# Nanobody substitutions against a Bacillota alpha/beta fold hydrolase

A phenylalanine on one helix distinguishes this site on an alpha/beta fold hydrolase from Bacillota: several side chains of the starting nanobody gather around its ring. All structures and changes in binding here come from computer prediction, with nothing measured at the bench.

Target sequence: MTVVYEEGLGKEWEARAEYWKNPILELREQYKSAFAKDTVIGQYTFGTEEDAVSPDGYSLDLYYASVIPDYEEKQSDLIFDYQNNVKLYPMFQQYLRDNQPKILAIWGKNDPSFIWKGAEAFAKDVPDAKIVQVNSGHFALENCCQTIAENILAYFE

Starting nanobody: QVKLEESGGGSVQAGGSLRLSCAASGHTFGTLIMGWFRQVPGKEREGVARILPPLGYTWYADSVRDRFTISQDNAKNTVYLQMNSLKLEDTAIYYCTLKKLPSPNSYSIERVWGQGTQVTVSS

The two are predicted to dock like this:
């Protein structure tokens, strides 16, 4: 799921932005705990009904979090690099305004990380964007696949 | 084993505020979803707010969104529910809960409930 608007960044991104501004080891160590392998199931299931996500949906990520050397360090590097994606948001938005692409944004209403406001924000630059809410957290395909597929087929003919 | 104790309940006039606290005692683990449910007598228990502290994730029921705030004291294994702009319909017994998620070292799901604390909102 691609966020292109800063208002789509949930509360935990405030702490990450502080780390981007002041990338000292102390803050990095603080935020590394968010990438502990024990958080993987929580990432997939938060914002959904308790049994809505099959273990098949997260087992591969859980395995890689368990066996990849320096997994937490690698994830921390990716989060640090994400500030460069945020710097590109204005360029992405200008592309949207200039080109008016056909957009279908399907979004988990309970996504705590990339929040619903970011989906709604597409309409600012593409008034004809179709914006659809599903009852899900961050990994909407894991429990809303049928609804998402129906919307894609209906929208793109 | 984990025990949860709620505090901060009581009576308040509509439009007022209360802050609930839930202290976890015993051993707690990093993969925890903590939260608050409430129950009006004769009705089913409903979720109010949840937090997954390592990720900073929060969730709120639509009926309380923007009025209630869940937070955690990272050092003290305590979760707070700040309840602002209280309405008559917020009157309920509020239960703190903790759910331990499966992990590579433990595949069991464990859920713990507090004893409940009464919140009464009057006009």
């Amino acid at each position: 799921m691609t966020v292109v608007y800063e208002e789509g960044l949930g509360k935990e991104w405030e702490a990450r932005a502080e780390y981007w501004k002041n990338p000292i080891l102390e803050l990095r160590e603080q935020y590394k705990s968010a990438f502990a392998k024990d958080t993987v199931i929580g990432q997939y299931t938060f914002g959904t009904e308790e049994d809505a996500v099959s273990p098949d949906g997260y087992s591969l990520d859980l395995y890689y979090a368990s066996v990849i050397p320096d997994y937490e360090e690698k994830q921390s590097d990716l989060i640090f690099d994400y500030q460069n994606n945020v710097k590109l948001y204005p360029m992405f938005q200008q592309y949207l305004r200039d080109n008016q692409p056909k957009i279908l944004a399907i979004w988990g209403k309970n996504d705590p990380s990339f929040i619903w406001k970011g989906a709604e924000a597409f309409a600012k630059d593409v008034p004809d964007a179709k914006i659809v809410q599903v009852n899900s957290g961050h990994f909407a395909l894991e429990n809303c696949c049928q609804t998402i597929a129906e919307n894609i087929l209906a929208y793109f003919e | 084993q984990v025990k949860l104790e709620e505090s901060g309940g009581g009576s308040v006039q509509a439009g007022g505020s209360l802050r609930l606290s839930c202290a976890a005692s015993g051993h707690t683990f990093g993969t925890l979803i903590m939260g608050w449910f409430r129950q009006v007598p004769g009705k089913e228990r409903e979720g109010v707010a949840r937090i997954l502290p390592p990720l900073g994730y929060t969730w709120y029921a639509d009926s309380v969104r923007d009025r209630f705030t869940i937070s955690q004291d990272n050092a003290k294994n305590t979760v707070y529910l700040q309840m602002n702009s209280l309405k008559l319909e917020d009157t309920a017994i509020y239960y703190c809960t903790l759910k331990k998620l499966p992990s590579p070292n433990s595949y069991s799901i464990e859920r713990v409930w507090g004893q409940g604390t009464q919140v009464t909102v009057s006009s």

That phenylalanine is the target's F46. Numbering runs sequentially along each chain, without an antibody scheme. Substitutions are always in the binder, and each variant is built on and compared with the current lead, initially the starting nanobody.

## K99->L

Q: K99 in CDR3 forms a salt bridge with target E50. What does leucine do here?

A: Predicted affinity decreases, and no reliable pose emerges. Leucine cannot pair with the acid, which probably matters in this starting arrangement.

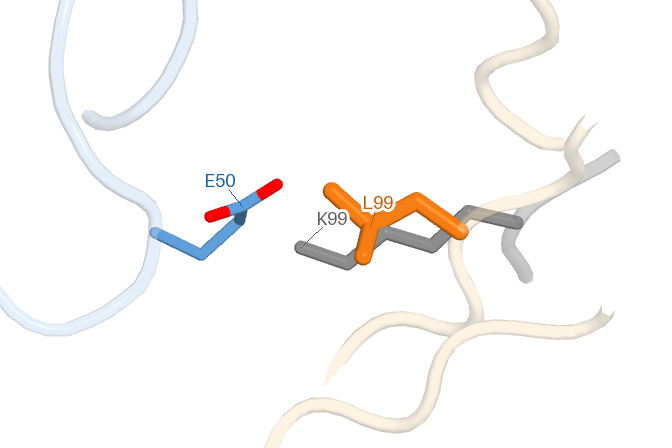
K99->L beside target E50, with the old side chain gray, the new one orange and target residues blue. Only one of the repeated predictions is pictured each time, with dashes for its possible hydrogen bonds; a bond that most other predictions lack is treated as absent in the text.

## L55->N, W59->F, P104->D

Q: In CDR2, L55 rests on target A34, T39 and Q43, while W59 meets target F46 and hydrogen-bonds to N110. CDR3's P104 touches target L62. What if all three change?

A: Predicted affinity decreases, leaving the binder's placement uncertain. Lost nonpolar surface or the missing indole hydrogen bond could each contribute.

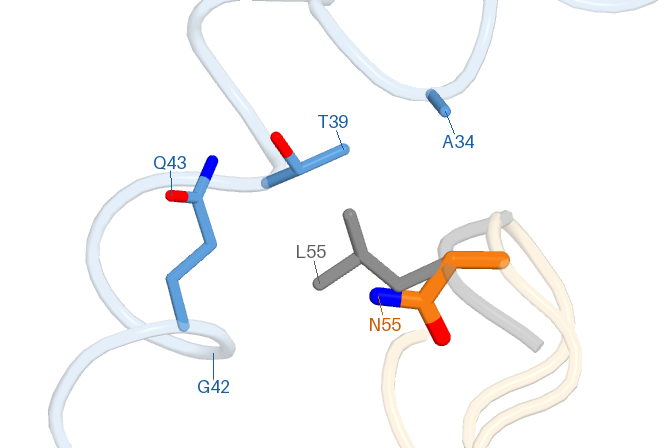
L55->N, laid onto the earlier pose, with target A34, T39, G42 and Q43.

## Y57->V

Q: Y57 in CDR2 lies against target E12, F46, P112 and S113. How does valine compare?

A: It lowers predicted affinity, with no dependable pose. Valine is probably too short to span these residues.

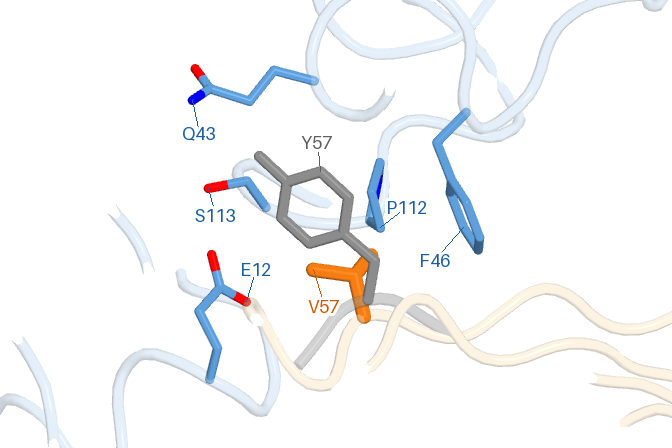
Y57->V, laid onto the earlier pose, with target E12, Q43, F46, P112 and S113.

## I51->L

Q: I51 in CDR2 only grazes target F46. What comes of swapping it for its isomer?

A: Predicted affinity increases, and this variant becomes the current lead. L51 still only grazes F46, but the pose shifts: binder L32 gains target D38 and I41, and binder I33 gains target G42. The benefit seems indirect.

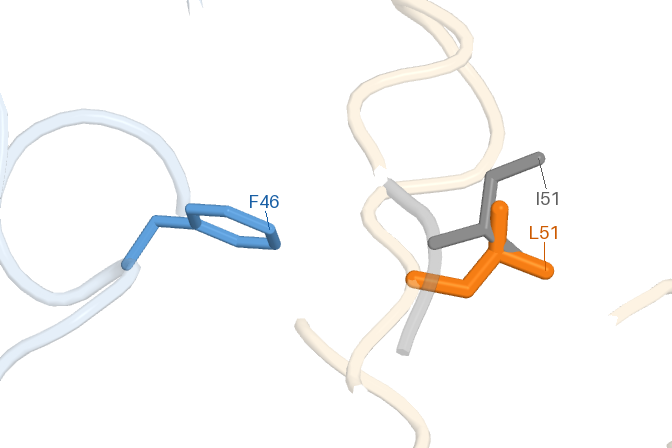
I51->L near target F46.

## L55->K, T58->L, R111->N

Q: L55 sits on target A34, T39 and Q43, CDR2's T58 brushes target F46 and P112, and CDR3's R111 pairs with target E50. How do these substitutions fare together?

A: Predicted affinity decreases sharply, and the model cannot settle on a pose. Adding charge at a packing position and removing a salt bridge are both plausible causes.

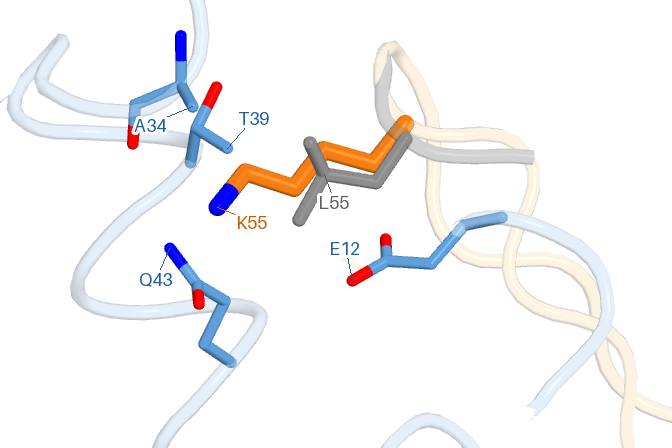
L55->K, laid onto the earlier pose, with target E12, A34, T39 and Q43.

## Y57->S

Q: Y57 now hydrogen-bonds to target E12 besides packing against it, F46, P112 and S113. What happens with serine?

A: A large decrease in predicted affinity follows, without a trustworthy pose. Serine keeps a hydroxyl but likely lacks the reach and surface of the ring.

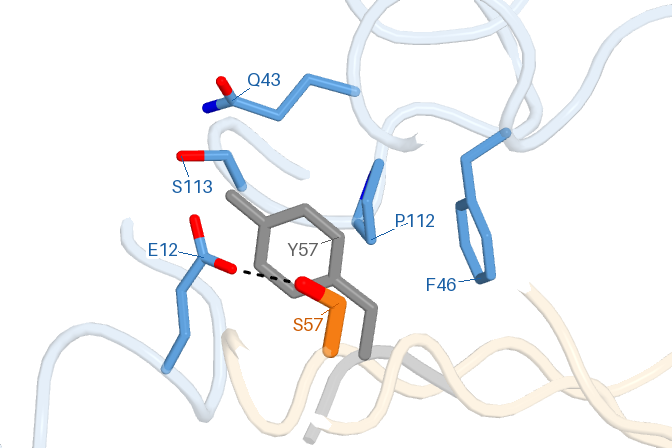
Y57->S with target E12, Q43, F46, P112 and S113.

## L51->I, L52->F, P54->G

Q: In CDR2, L51 skims target F46, L52 lies on target G42, Q43 and F46, and P54 touches target T39. What does changing all three do?

A: Predicted affinity falls steeply, and the docking is unresolved. Phenylalanine may crowd the helix, glycine may loosen the loop, and the earlier gain at 51 is undone, so no single cause stands out.

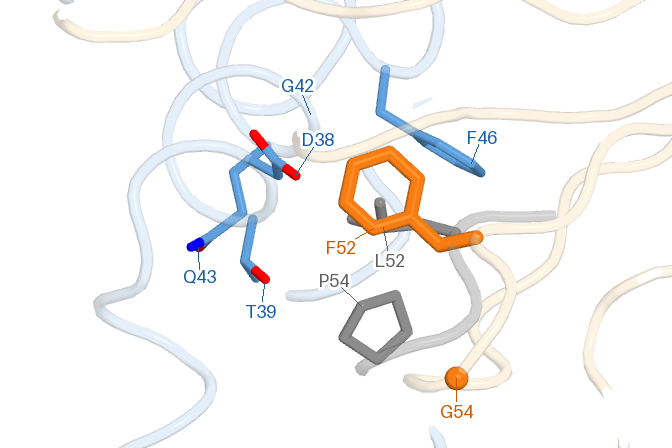
L52->F and P54->G, laid onto the earlier pose, with target D38, T39, G42, Q43 and F46.

## L55->F

Q: L55 nestles among target A34, T39 and Q43. What about a larger hydrophobic side chain?

A: Predicted affinity decreases greatly, with no convincing pose. This substitution stands alone, suggesting that shape matters here as well as hydrophobicity.

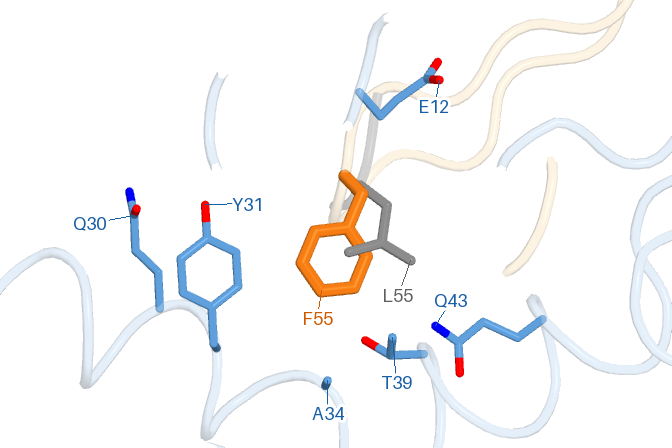
L55->F with target E12, Q30, Y31, A34, T39 and Q43.

## Y57->V with L51 present

Q: In the current lead, Y57 hydrogen-bonds to target E12 and contacts F46, P112 and S113. How does valine do in this setting?

A: The decrease in predicted affinity is large, and placement is again uncertain. Valine offers neither a broad face nor a hydrogen-bond donor, which probably explains it.

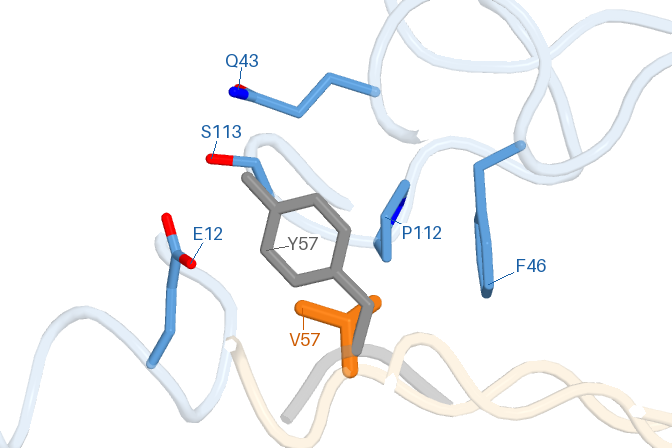
Y57->V, laid onto the earlier pose, with target E12, Q43, F46, P112 and S113.

## L55->I, L101->Y, S108->Y

Q: L55 contacts target A34, T39 and Q43. In CDR3, L101 leans on target K37 and I41, while S108 has no steady partner. What follows from isoleucine and two tyrosines?

A: Predicted affinity drops a long way, and no clear pose forms. Altered branching at 55 or added bulk in CDR3 could be responsible.

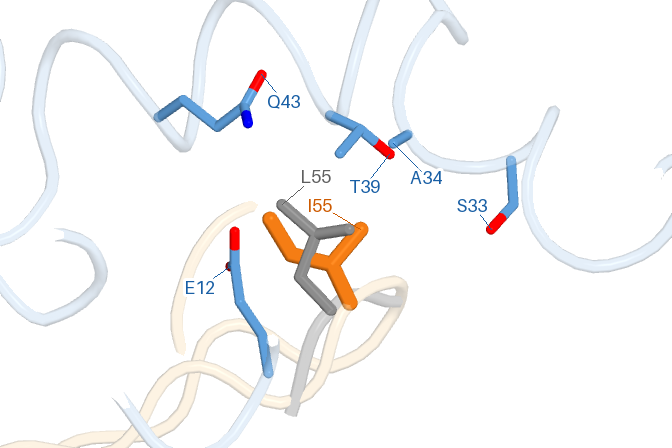
L55->I with target E12, S33, A34, T39 and Q43.

## Y57->W

Q: Y57 bridges target E12, F46, P112 and S113, hydrogen-bonding to E12. How does tryptophan compare?

A: Predicted affinity increases greatly, making this the current lead. W57 keeps those interactions and adds target Q43 and H138, although binder L101 loses target K37. The indole likely fills more space while still donating a hydrogen bond.

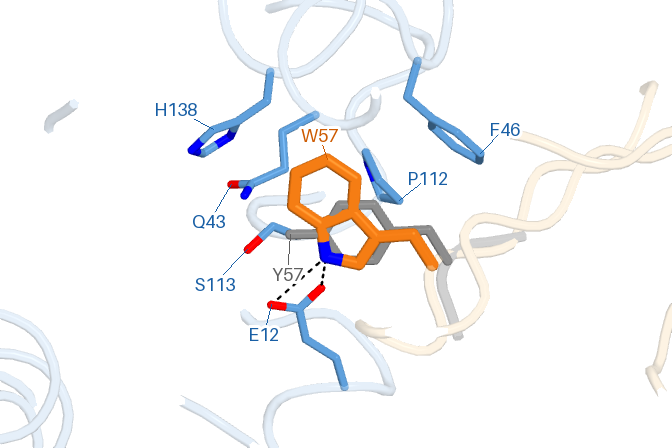
Y57->W with target E12, Q43, F46, P112, S113 and H138.

## L32->I, S108->L, I109->L

Q: CDR1's L32 touches target D38 and I41. In CDR3, S108 has no stable contact and I109 meets target I41 and T45. What do these aliphatic substitutions bring?

A: Predicted affinity increases, and all three carry forward. I32 and L109 keep the same partners, while L108 reaches target P55. Binder R50 gains a hydrogen bond to the target's F46 backbone, and binder K99 loses one to the T45 backbone. Better nonpolar fit is plausible, but no substitution can be credited individually.

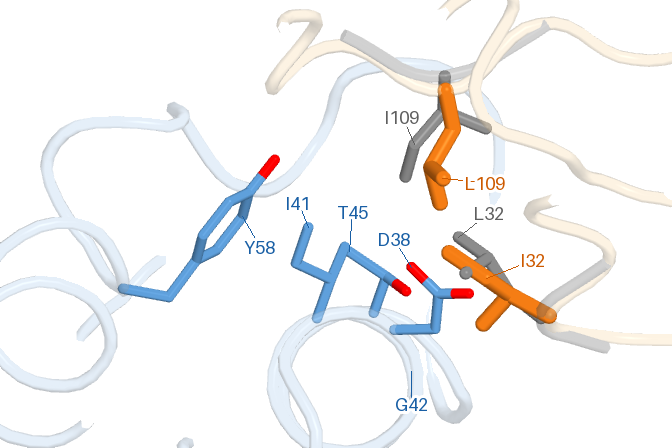
L32->I and I109->L with target D38, I41, G42, T45 and Y58.

## I33->W, K99->L, Y107->W

Q: CDR1's I33 rests on target F46, and K99 now only skirts target T45, T48, E49 and E50. CDR3's Y107 touches target L62 and makes a backbone hydrogen bond to target Y58. What if all three are replaced?

A: Predicted affinity is about unchanged, so the current lead stays. W33 keeps F46 and hydrogen-bonds to target T45, L99 contacts T45 and E50, and W107 moves to target S59. Binder R50 gains a hydrogen bond to the target's T48 backbone, but L108 leaves target P55. Gains and losses may cancel.

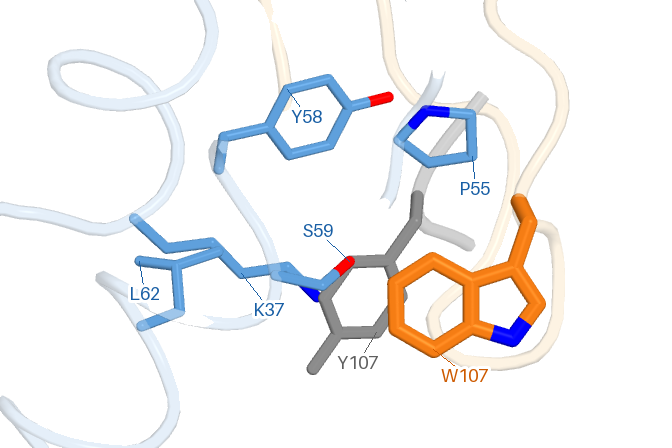
Y107->W with target K37, P55, Y58, S59 and L62.

## N105->D

Q: N105 in CDR3 makes only glancing contact with target K37. What does a negative charge do?

A: Predicted affinity decreases sharply. D105 finds no steady partner. Binder K99 regains target E50, but binder R50 loses its bonds to the target's F46 backbone and E49, and binder L55 leaves target T39. The contacts at 105 do not explain these distant changes.

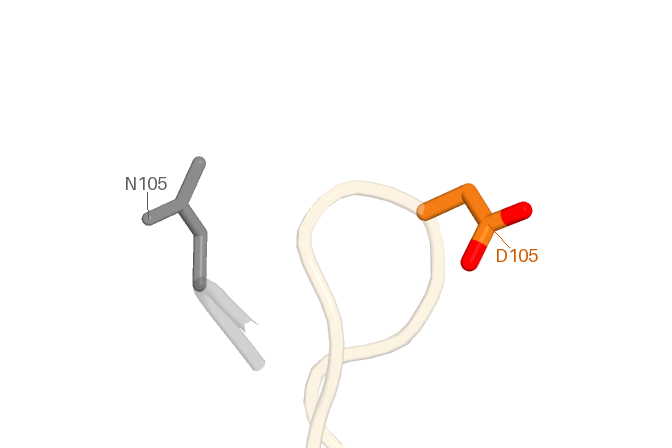
N105->D, with the old binder laid onto the new pose and no target residue close enough to draw.

## L51->S

Q: L51 remains at the fringe of target F46. What about a small polar residue?

A: Predicted affinity holds roughly steady, and leucine is retained. S51 is equally peripheral, and binder P54 loses target T39. Direct packing by 51 appears unimportant.

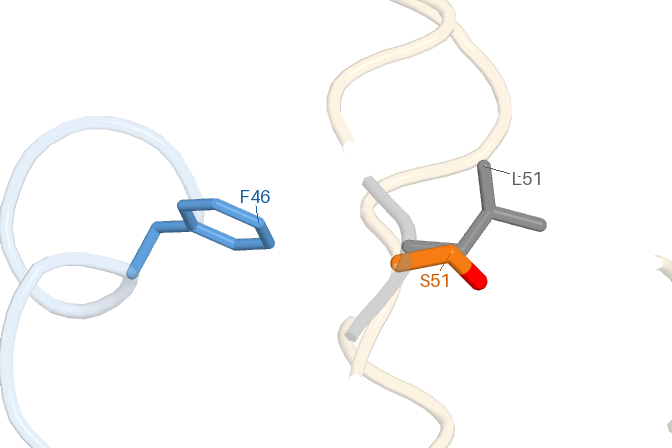
L51->S near target F46.

## K99->L, P102->K, N105->D

Q: Within CDR3, K99 skirts target T45, T48, E49 and E50, P102 has no steady contact, and N105 grazes target K37. How does this combination fare?

A: Predicted affinity shows little change, and the current lead stands. L99 contacts E50, K102 finds no partner, and D105 grazes K37. Binder L101 trades target I41 for K37 and Y107 gains target S59, while the R50 hydrogen bond to F46 and the L108 contact disappear. K102 might offset the charge of D105, though that is untested.

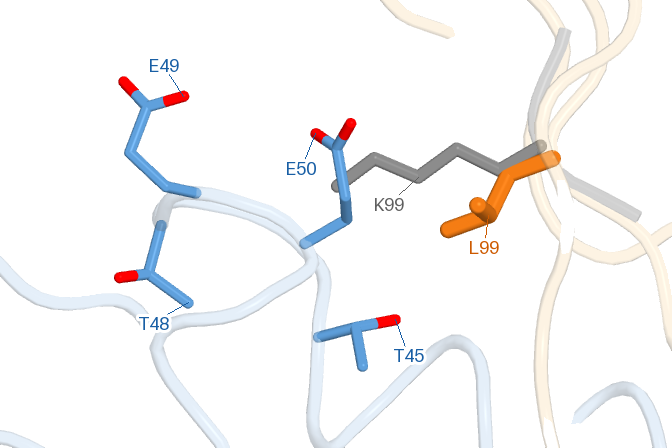
K99->L with target T45, T48, E49 and E50.

## W57->M

Q: W57 hydrogen-bonds to target E12 and covers Q43, F46, P112 and S113. What does methionine do?

A: Predicted affinity decreases greatly. M57 touches only E12 and P112, and binder R50 loses its hydrogen bond to the target's F46 backbone. A flexible chain apparently cannot replace a broad ring with a donor.

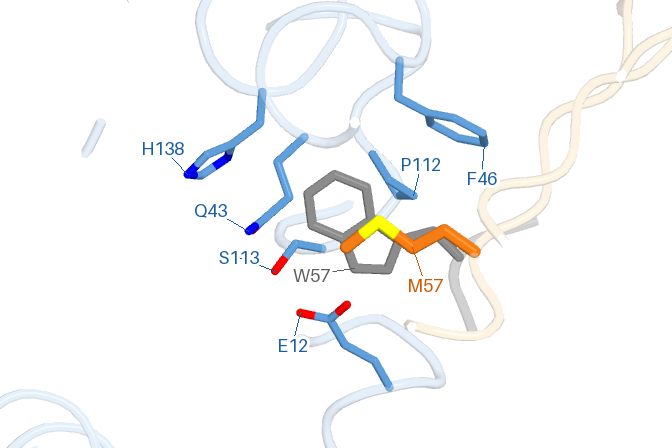
W57->M with target E12, Q43, F46, P112, S113 and H138.

## What this target wants

The best design carries L32->I, I51->L, Y57->W, S108->L and I109->L. Its predicted affinity is far above that of the start, though the modelled interface is only moderately confident.

Final nanobody: QVKLEESGGGSVQAGGSLRLSCAASGHTFGTIIMGWFRQVPGKEREGVARLLPPLGWTWYADSVRDRFTISQDNAKNTVYLQMNSLKLEDTAIYYCTLKKLPSPNSYLLERVWGQGTQVTVSS

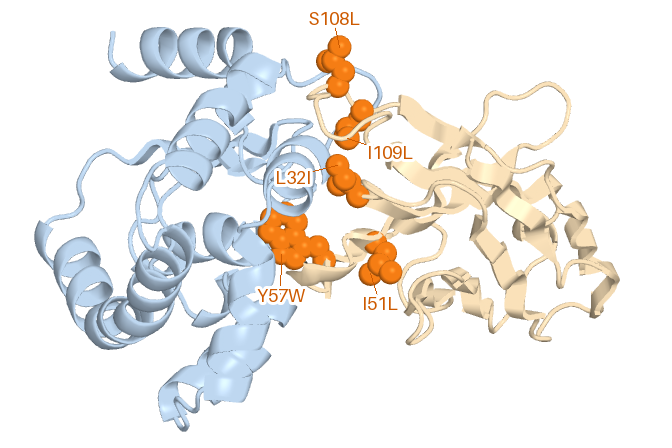
The whole final complex, with the target pale blue, the binder pale orange and side chains that differ from the start as orange spheres.

The predictions favor surrounding target F46 with binder I33, R50, L52, W57 and W59. The clearest preference is at binder position 57, for a large aromatic that can hydrogen-bond to target E12: tryptophan outranks tyrosine, while valine, serine and methionine fall short. Leucine is favored at 55, where phenylalanine fares poorly, as does every combination replacing it.

The favored design also lays aliphatic binder residues 32, 101 and 109 against target I41, and L108 against target P55. Binder R50 and R111 pair with target E49, W59 hydrogen-bonds to target N110, and the CDR3 backbone bonds to target K37 and Y58, though these are not tested singly. Binder K99 appears replaceable once its salt bridge is gone. The predictions argue against shrinking 57, enlarging 55 or introducing aspartate alone at 105.